Shaping a minibinder for a DUF192 protein from Parolsenella

The target, a DUF192 domain-containing protein from Parolsenella, possibly one domain of it: MRRVGGGGCERWARIEFDADAGLGRWGMRALVVTGFWGRLRGLLGTSRDDERAVPLLLVGCPSVHTLGMRYQLDVVLVDEGGLVLGSWRELPAGRVVRCAGARHALERPSCGEPWPVVGDRVELRNMWHVMGARDGQDE

The starting design, a 65-residue minibinder with three helices: MTFKEELLNLSEEERDRVVKFLFDKASEYKTKEEIYDEVLDIFYVELEDEEEFEKFKKAAEKYVQ

Predicted structure:
């Protein structure tokens, strides 16, 4: 298993929601981002094949931008309880989206997997930390 | 603290660093003029305060004159 980003304790959350039309429960993992610079950066500076091009959960971030992105993003904005207030697929570069009442943002490199829509409720579960390459970040 | 709240609390120096960061990271893929437009759009949407928006706009103008 390979780490993106460089050394440190990474937190991952499991994002779950009910797939439409009784398809059952769907889930994904997202890297939890709480720092100011991380939320500003998002996936900027990655290519689609980059190990760092993974889904992100931007905590306390009610908006998403696609500045300088080289690929499209799927985005949802949720309130504190996980209610989806805004949902976009294949959002092109150079855009910014925001919803009144949003508390968190989930974004991923666009793909064909299920994605929540407005009105869905997603469940957010913090799962685990990656132990490896964190020697320089426990300052 | 929310991302917006942190943006509103930045000093002038910190604001300059934020803008520089965005230009540096996007410069591999876009011209300075394209980045400028997108940076302004980001801050226009993020900030609901015209005075605060103008501070970021001034910082960004350094890159496109």
């Amino acid at each position: 298993m390979r780490r993106v980003g460089g050394g440190g304790c990474e937190r991952w959350a499991r994002i779950e929601f009910d797939a439409d039309a009784g398809l059952g429960r769907w889930g994904m993992r997202a890297l939890v981002v709480t720092g100011f610079w991380g939320r500003l950066r998002g996936l900027l500076g990655t290519s689609r094949d980059d190990e760092r091009a993974v889904p992100l959960l931007l905590v306390g971030c009610p908006s998403v931008h696609t500045l300088g992105m080289r690929y499209q993003l799927d985005v949802v904005l949720v309130d504190e309880g996980g209610l989806v207030l805004g949902s976009w697929r294949e959002l092109p570069a150079g855009r910014v989206v925001r919803c009144a009442g949003a508390r968190h943002a989930l974004e991923r490199p666009s793909c064909g997997e299920p994605w929540p829509v407005v009105g869905d409720r997603v469940e957010l579960r913090n799962m685990w930390h990656v132990m490896g390459a964190r020697d320089g970040q426990d300052e | 603290m929310t991302f917006k709240e942190e943006l509103l609390n930045l000093s002038e120096e910190e604001r300059d660093r934020v803008v520089k960061f965005l230009f540096d990271k996007a410069s591999e893929y876009k011209t300075k003029e394209e980045i400028y437009d997108e940076v302004l759009d980001i801050f226009y949407v993020e900030l609901e305060d015209e005075e605060e928006f103008e501070k970021f706009k001034k910082a960004a103008e350094k890159y496109v004159q």

On the target, the site combines a helical stretch (Phe36, Trp37, Arg39, Leu40, Arg41) with loops carrying Leu44, Gly60 to Ser63, His65, Leu67, Gly68, Arg70, Gly94, Val96 and Arg98. Every structure and outcome here is computed, and no affinity has been measured. Each round makes replacements in the binder's parent sequence, the best design so far, and is judged against it.

Q: Round 1 tries Val18→Ala + Glu38→Gln. Val18, in helix 2, rests against target Phe36, Trp37 and Leu40, and Glu38, in helix 3, against target Leu67 and Gly94. What happens?

A: The pair is favored by the calculation and becomes the parent sequence. Ala18 gives up target Leu40 but keeps both aromatic rings, while Gln38 keeps the glutamate's partners. Removing a charge beside a nonpolar patch may help, though neither replacement is tested alone.

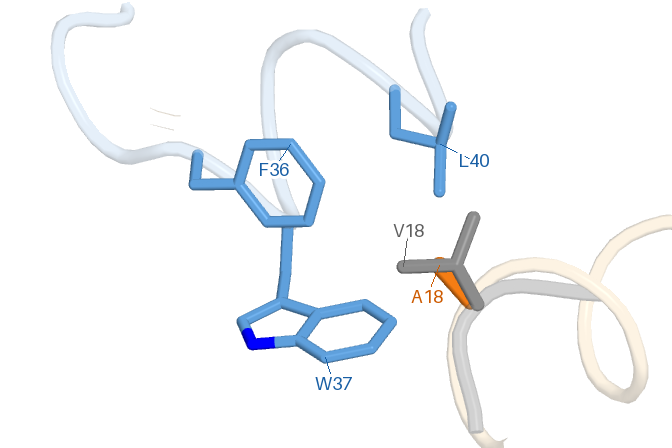
Val18→Ala beside target Phe36, Trp37 and Leu40, with the old side chain gray, the new one orange and target residues blue. These views use one predicted model apiece and draw its polar contacts as dashes; some don't hold up in repeat predictions, and the text doesn't count them.

Q: Glu46, in helix 3, touches target Pro62, hydrogen-bonds to target Ser63 and forms a salt bridge with target Arg98. How does Glu46→His fare?

A: It is predicted to stabilize the complex and is carried forward. Histidine keeps the Pro62 contact and the Ser63 bond, and binder Phe43 now reaches target Leu40. The salt bridges to Arg98 from binder positions 46 and 48 both vanish, so they appear dispensable. Perhaps a ring sits better against the proline.

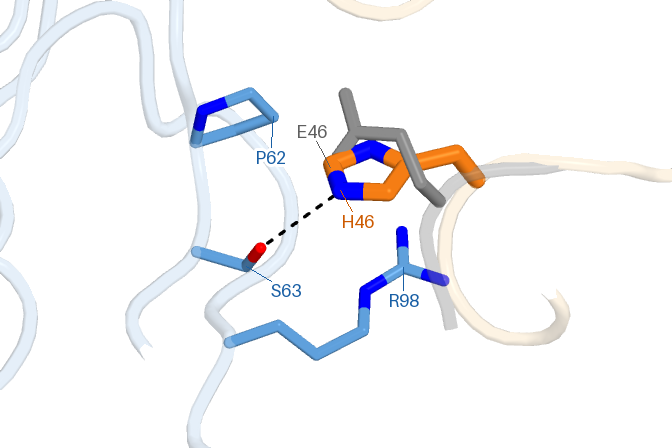
Glu46→His with target Pro62, Ser63 and Arg98.

Q: Val39, in helix 3, only grazes target Leu67. What does Val39→Ile do?

A: The variant is far less likely to bind, by the model, and is dropped. Isoleucine gets no better hold on Leu67, while binder Tyr29 loses target Arg70 and binder Phe43 loses target Leu40. The extra carbon may nudge the binder's helices out of position.

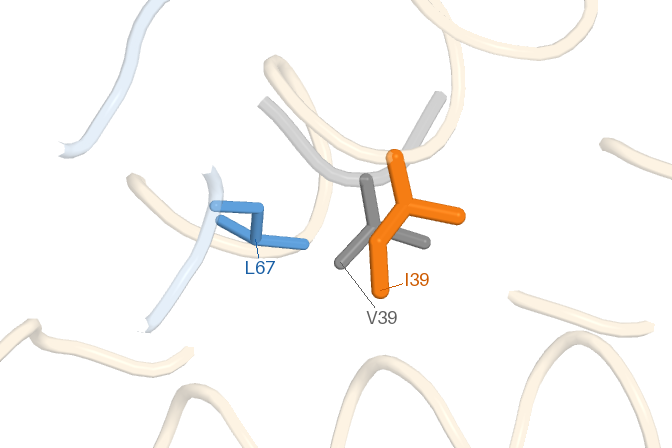
Val39→Ile near target Leu67.

Q: Round 4 makes Phe3→Tyr + Phe21→Tyr. Phe3, in helix 1, lies against target Phe36, Arg39, Leu40 and Cys61, with a backbone hydrogen bond to target Gly60. Phe21, in helix 2, covers target Leu40, Arg41 and Leu44. What do the hydroxyls change?

A: They are expected to hurt, and the parent sequence stays. Tyr3 keeps its contacts, but Tyr21 loses target Leu40 and binder Tyr29 leaves target Arg70. A polar tip on either ring may be costly in these largely nonpolar surroundings.

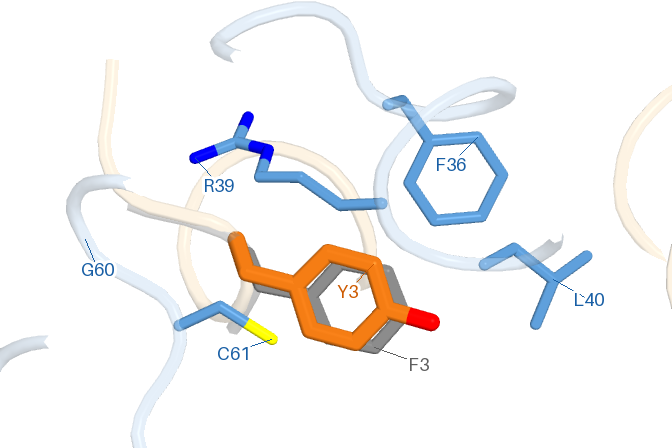
Phe3→Tyr among target Phe36, Arg39, Leu40, Gly60 and Cys61.

Q: Leu7, in helix 1, leans on target Phe36. What follows from Leu7→Ser?

A: Affinity is expected to fall sharply, so the leucine stays. Serine hardly reaches the ring, and new contacts with target Gly60 and Gly94 elsewhere do not compensate. Phe36 seems to need a substantial hydrophobic neighbor here.

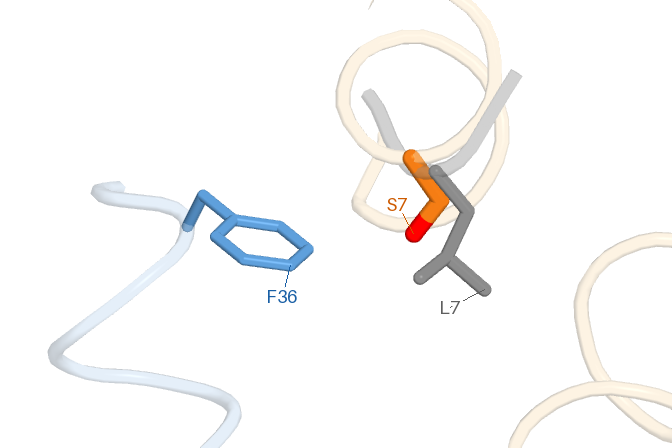
Leu7→Ser beside target Phe36.

Q: Round 6 tries Phe21→Met + Glu28→Arg, both in helix 2. Phe21 covers target Leu40, Arg41 and Leu44, while Glu28 just brushes target Arg70. How does the pair compare?

A: The calculation sees little difference, and it is not adopted. Met21 holds Leu40 and Arg41 but not Leu44, and Arg28 has no lasting target contact. A flexible hydrophobic chain can apparently do much of the ring's work.

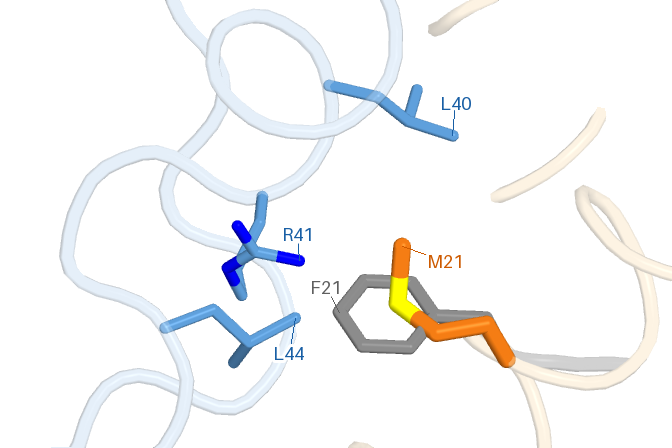
Phe21→Met with target Leu40, Arg41 and Leu44.

Q: Glu6, in helix 1, touches target Phe36 and forms a salt bridge with target Arg39. Glu48, in a loop, has no settled partner. What comes of Glu6→Asp + Glu48→Gln?

A: The pair is expected to enhance affinity and becomes the parent sequence. Asp6 keeps both interactions, Gln48 skims target Arg98, and binder Gln38 gains a hydrogen bond to the backbone of target Gly94, although binder Tyr29 and Phe43 lose contacts. A shorter acid may hold the salt bridge with less loss of freedom, but either replacement could be responsible.

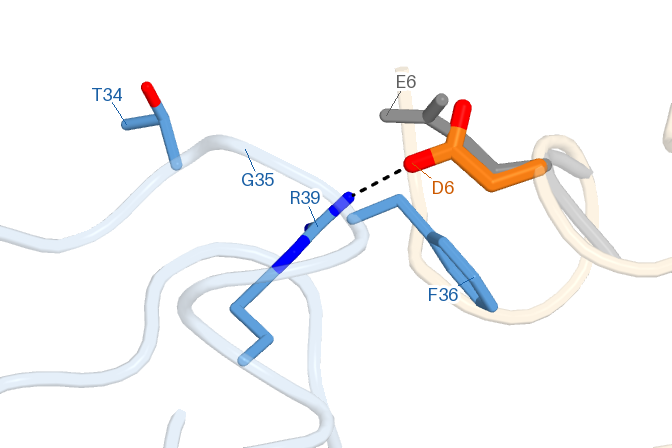
Glu6→Asp with target Thr34, Gly35, Phe36 and Arg39.

Q: Round 8 makes Thr2→Ile + Lys25→Pro. Thr2, ahead of helix 1, lightly touches target Arg39 and Gly60, and Lys25, in helix 2, lies on target Leu44. What is the result?

A: The pair is strongly disfavored by the calculation and is discarded. No reliable bound arrangement emerges. Proline is the likelier culprit, since it lacks the backbone NH that a helix needs.

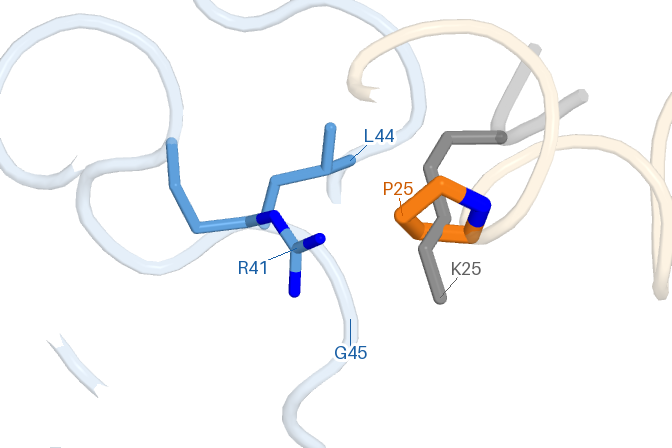
Lys25→Pro near target Arg41, Leu44 and Gly45.

Q: Ala18 meets target Phe36 and Trp37, and Ile42, in helix 3, meets target His65 and Leu67. How does Ala18→Ile + Ile42→Leu do?

A: It is predicted to destabilize the complex greatly, and the parent sequence stands. The model cannot place the binder with confidence. Ile18 may crowd the target's rings, or leucine's different branching may fit poorly at 42.

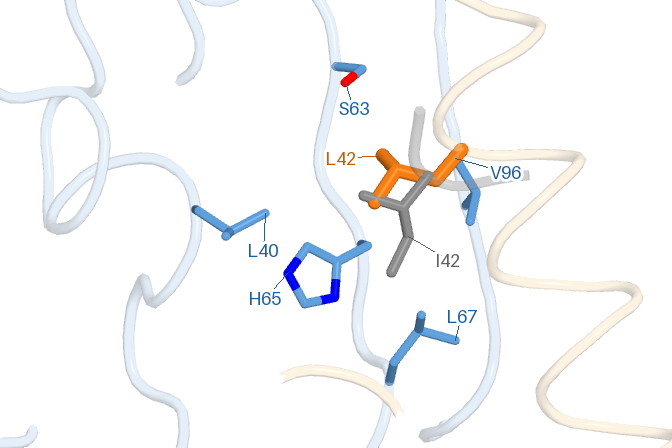
Ile42→Leu with target Leu40, Ser63, His65, Leu67 and Val96.

Q: Round 10 tries Leu10→Ser + Val45→Glu. Leu10, in the loop after helix 1, touches target Phe36, and Val45, in helix 3, touches target Val96 and Arg98. What happens?

A: Binding becomes far less likely, by the model, and both are dropped. With the bound position uncertain, new contacts cannot be read. Each replacement removes a hydrophobic partner, which a possible salt bridge to Arg98 presumably cannot repay.

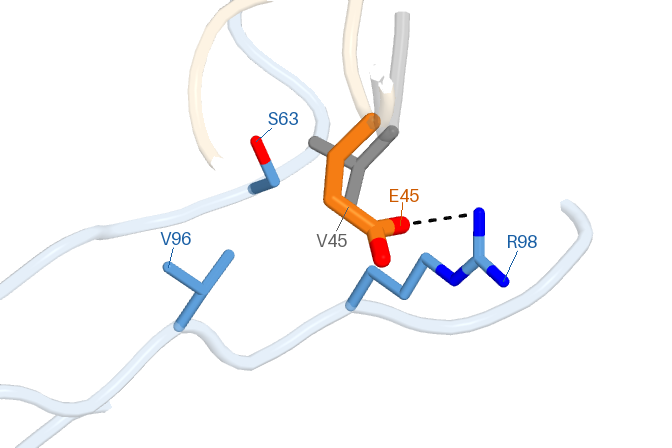
Val45→Glu with target Ser63, Val96 and Arg98.

Q: In helix 3, Val39 and Phe43 make only glancing contact with target Leu67 and Leu40, respectively. What does Val39→Phe + Phe43→Glu bring?

A: The pair is expected to hurt badly and is not kept. The model finds no convincing complex. These side chains may chiefly support the binder's own core, where added bulk or a charge would be disruptive.

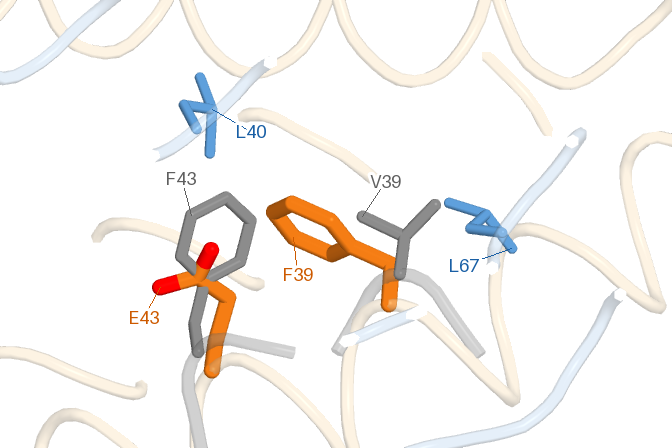
Val39→Phe + Phe43→Glu near target Leu40 and Leu67.

Q: Round 12 makes Asp6→Leu + Arg17→Glu. Asp6 touches target Phe36 and pairs with target Arg39, while Arg17, in helix 2, lies along target Trp37. How does it fare?

A: A large drop in affinity is predicted, so the parent sequence remains. Both new residues still touch their aromatic partners, but the Arg39 salt bridge is gone. That loss is a plausible cause, and a new bridge from binder Glu28 to target Arg70 does not offset it.

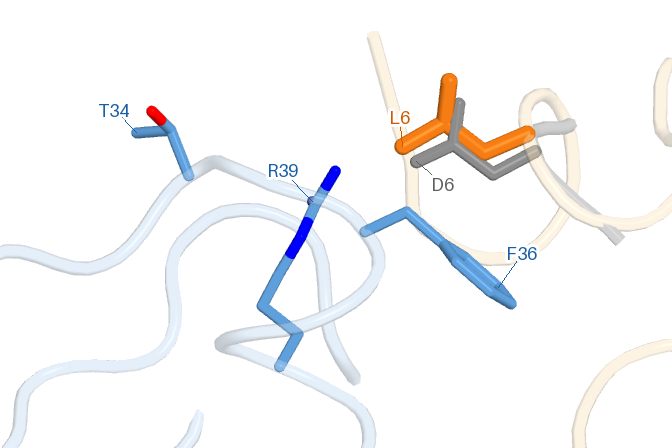
Asp6→Leu with target Thr34, Phe36 and Arg39.

Q: What about Asp6→His + Ala26→His? Asp6 has the same partners, and Ala26, in helix 2, touches target Leu67.

A: The calculation heavily disfavors this pair, and it is set aside. His6 makes a hydrogen bond to Arg39 in place of the salt bridge. His26 still meets Leu67, but binder Phe21, Tyr29 and Gln38 lose their links to target Leu40, Gly68 and Gly94, respectively. Lost charge at 6, crowding at 26, or both could explain it.

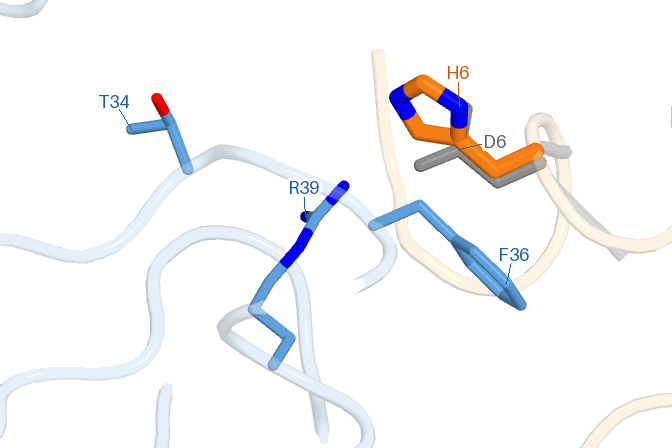
Asp6→His with target Thr34, Phe36 and Arg39.

Q: Round 14 tries Thr2→Tyr + Phe3→Leu. Thr2 skims target Arg39 and Gly60, and Phe3 sits among target Phe36, Arg39, Leu40, Gly60 and Cys61. What is predicted?

A: The complex is predicted to be much less stable, and neither is kept. No dependable placement is found. Leucine may underfill the phenylalanine's space, though Tyr2 could share the blame.

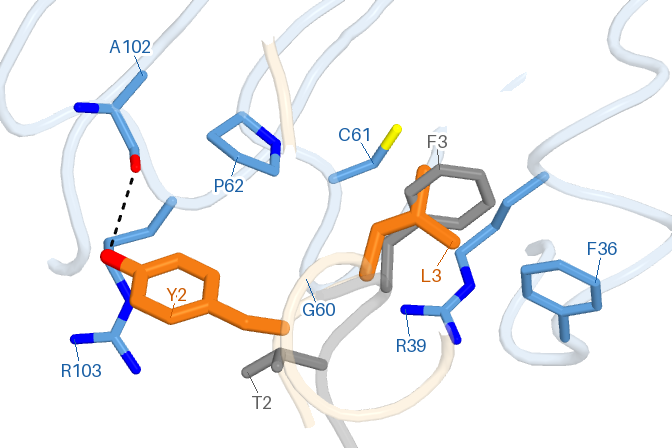
Thr2→Tyr + Phe3→Leu near target Phe36, Arg39, Gly60, Cys61 and Pro62.

Q: Lys25 lies on target Leu44, and Ile42 on target His65 and Leu67. What does Lys25→Asn + Ile42→Thr do?

A: Expected affinity is about unchanged, and the parent sequence stays. Asn25 keeps Leu44 and Thr42 keeps His65, while binder positions 42 and 26 lose Leu67 and binder Tyr29 loses target Gly68. Threonine branches like isoleucine, which may explain the tolerance.

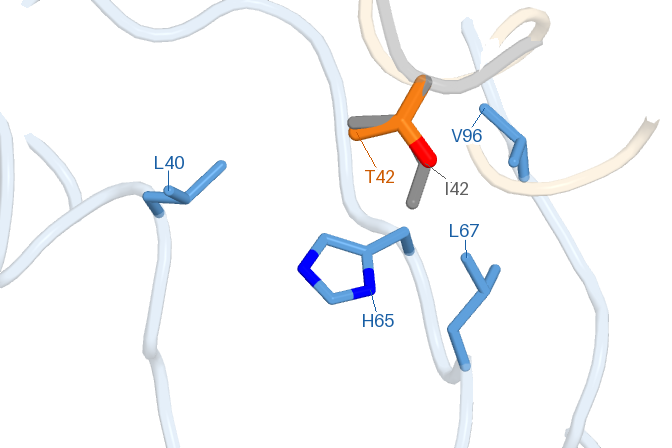
Ile42→Thr with target Leu40, His65, Leu67 and Val96.

Q: Round 16 applies Val39→Ile to the current parent sequence, where the valine still only grazes target Leu67. What is the outcome here?

A: It is disfavored, less severely than in round 3, and valine stays. Isoleucine again adds nothing at Leu67, and binder Phe21 loses target Leu40. Extra bulk here seems to disturb packing elsewhere.

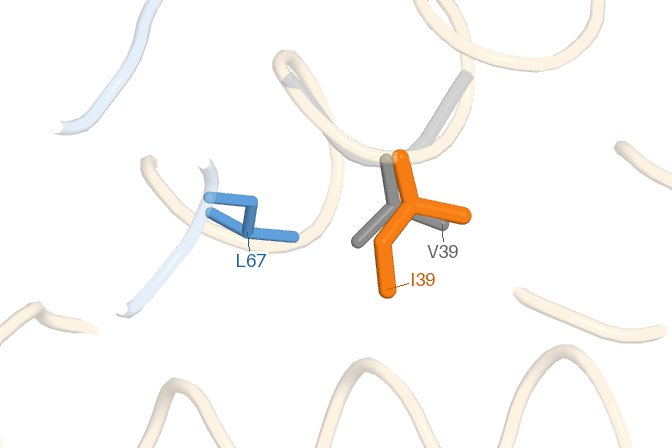
Val39→Ile beside target Leu67.

Q: Arg17 lies along target Trp37. What does Arg17→Glu do alone?

A: The model rates binding about as likely as before, and it is not adopted. Glutamate also rests on Trp37, so charge seems to matter little here. This points to Asp6→Leu as the main cause of the predicted loss in round 12.

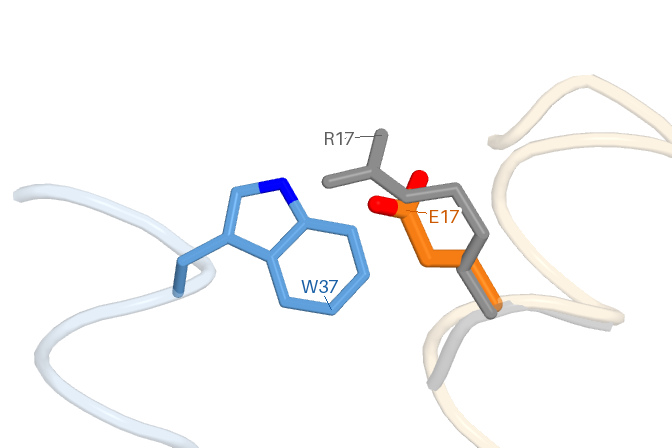
Arg17→Glu beside target Trp37.

Q: Round 18 makes Lys25→Glu + Gln38→Ile. Lys25 touches target Leu44, and Gln38 touches target Leu67 and hydrogen-bonds to the backbone of target Gly94. What follows?

A: The pair is expected to help and becomes the parent sequence. Glu25 keeps Leu44, and Ile38 nestles against Leu67 and Gly94. The Gly94 hydrogen bond goes, as does the one from binder His46 to target Ser63. Isoleucine may suit the nonpolar patch, and an acid may suit this arginine-rich site, but their shares are unknown.

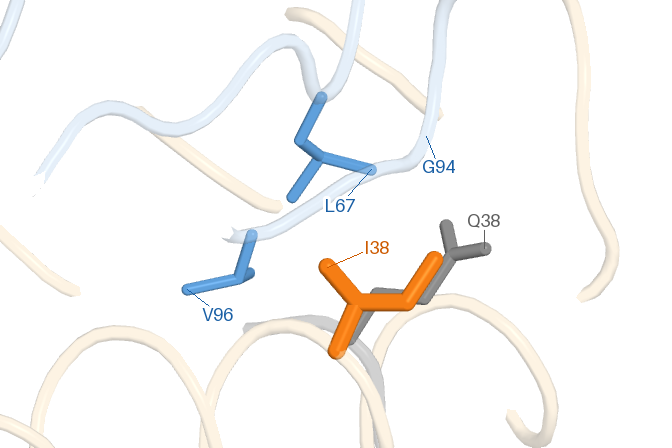
Gln38→Ile with target Leu67, Gly94 and Val96.

Q: Phe3 sits among target Phe36, Arg39, Leu40, Gly60 and Cys61, and Ala18 faces target Phe36 and Trp37. How does Phe3→Trp + Ala18→Tyr fare?

A: It is expected to reduce affinity severely and is discarded. The model settles on no trustworthy complex. Both replacements add bulk around Phe36, probably more than fits.

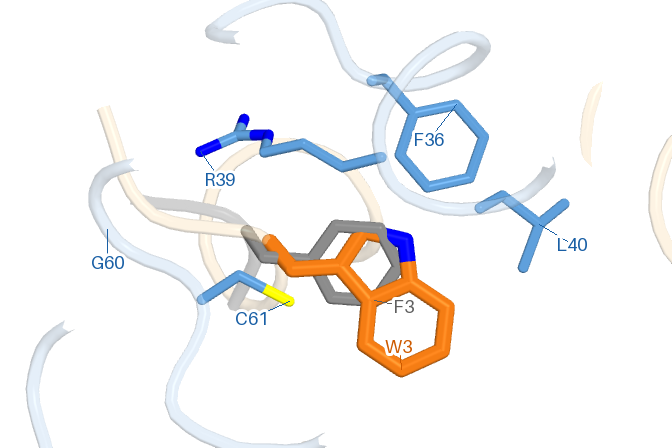
Phe3→Trp, laid onto the parent's pose, with target Phe36, Arg39, Leu40, Gly60 and Cys61.

The best design comes from round 18. It carries Glu6→Asp + Val18→Ala + Lys25→Glu + Glu38→Ile + Glu46→His + Glu48→Gln, has a confidently modelled interface, and is far more likely to bind than the start, by the model.

Its sequence is: MTFKEDLLNLSEEERDRAVKFLFDEASEYKTKEEIYDIVLDIFYVHLQDEEEFEKFKKAAEKYVQ

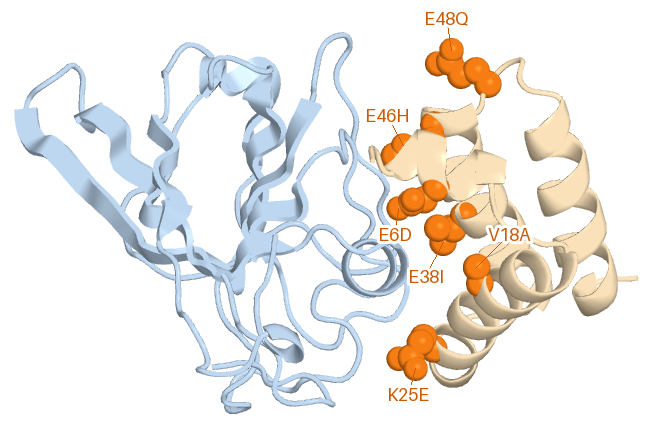
The final complex, with the target pale blue, the binder pale orange and the side chains that differ from the start as orange spheres.

The predictions favor a close hydrophobic fit around target Phe36, Trp37 and Leu40, supplied by binder Phe3, Leu7, Leu10, a small Ala18, Phe21 and Leu22, with an acid at binder position 6 to pair with target Arg39. Along the target's loops they favor Ile38 and Ile42 by Leu67, Val45 by Val96 and His46 by Pro62, while salt bridges to Arg98 appear unnecessary. Binder positions 17 and 25 accept either charge.

The clearest things to avoid are serine at binder position 7, anything larger than valine at 39, and loss of the acid at 6. Paired replacements also warn, less directly, against altering Phe3, adding bulk at 18 or 26, putting proline in helix 2, and making positions 10, 43 or 45 polar.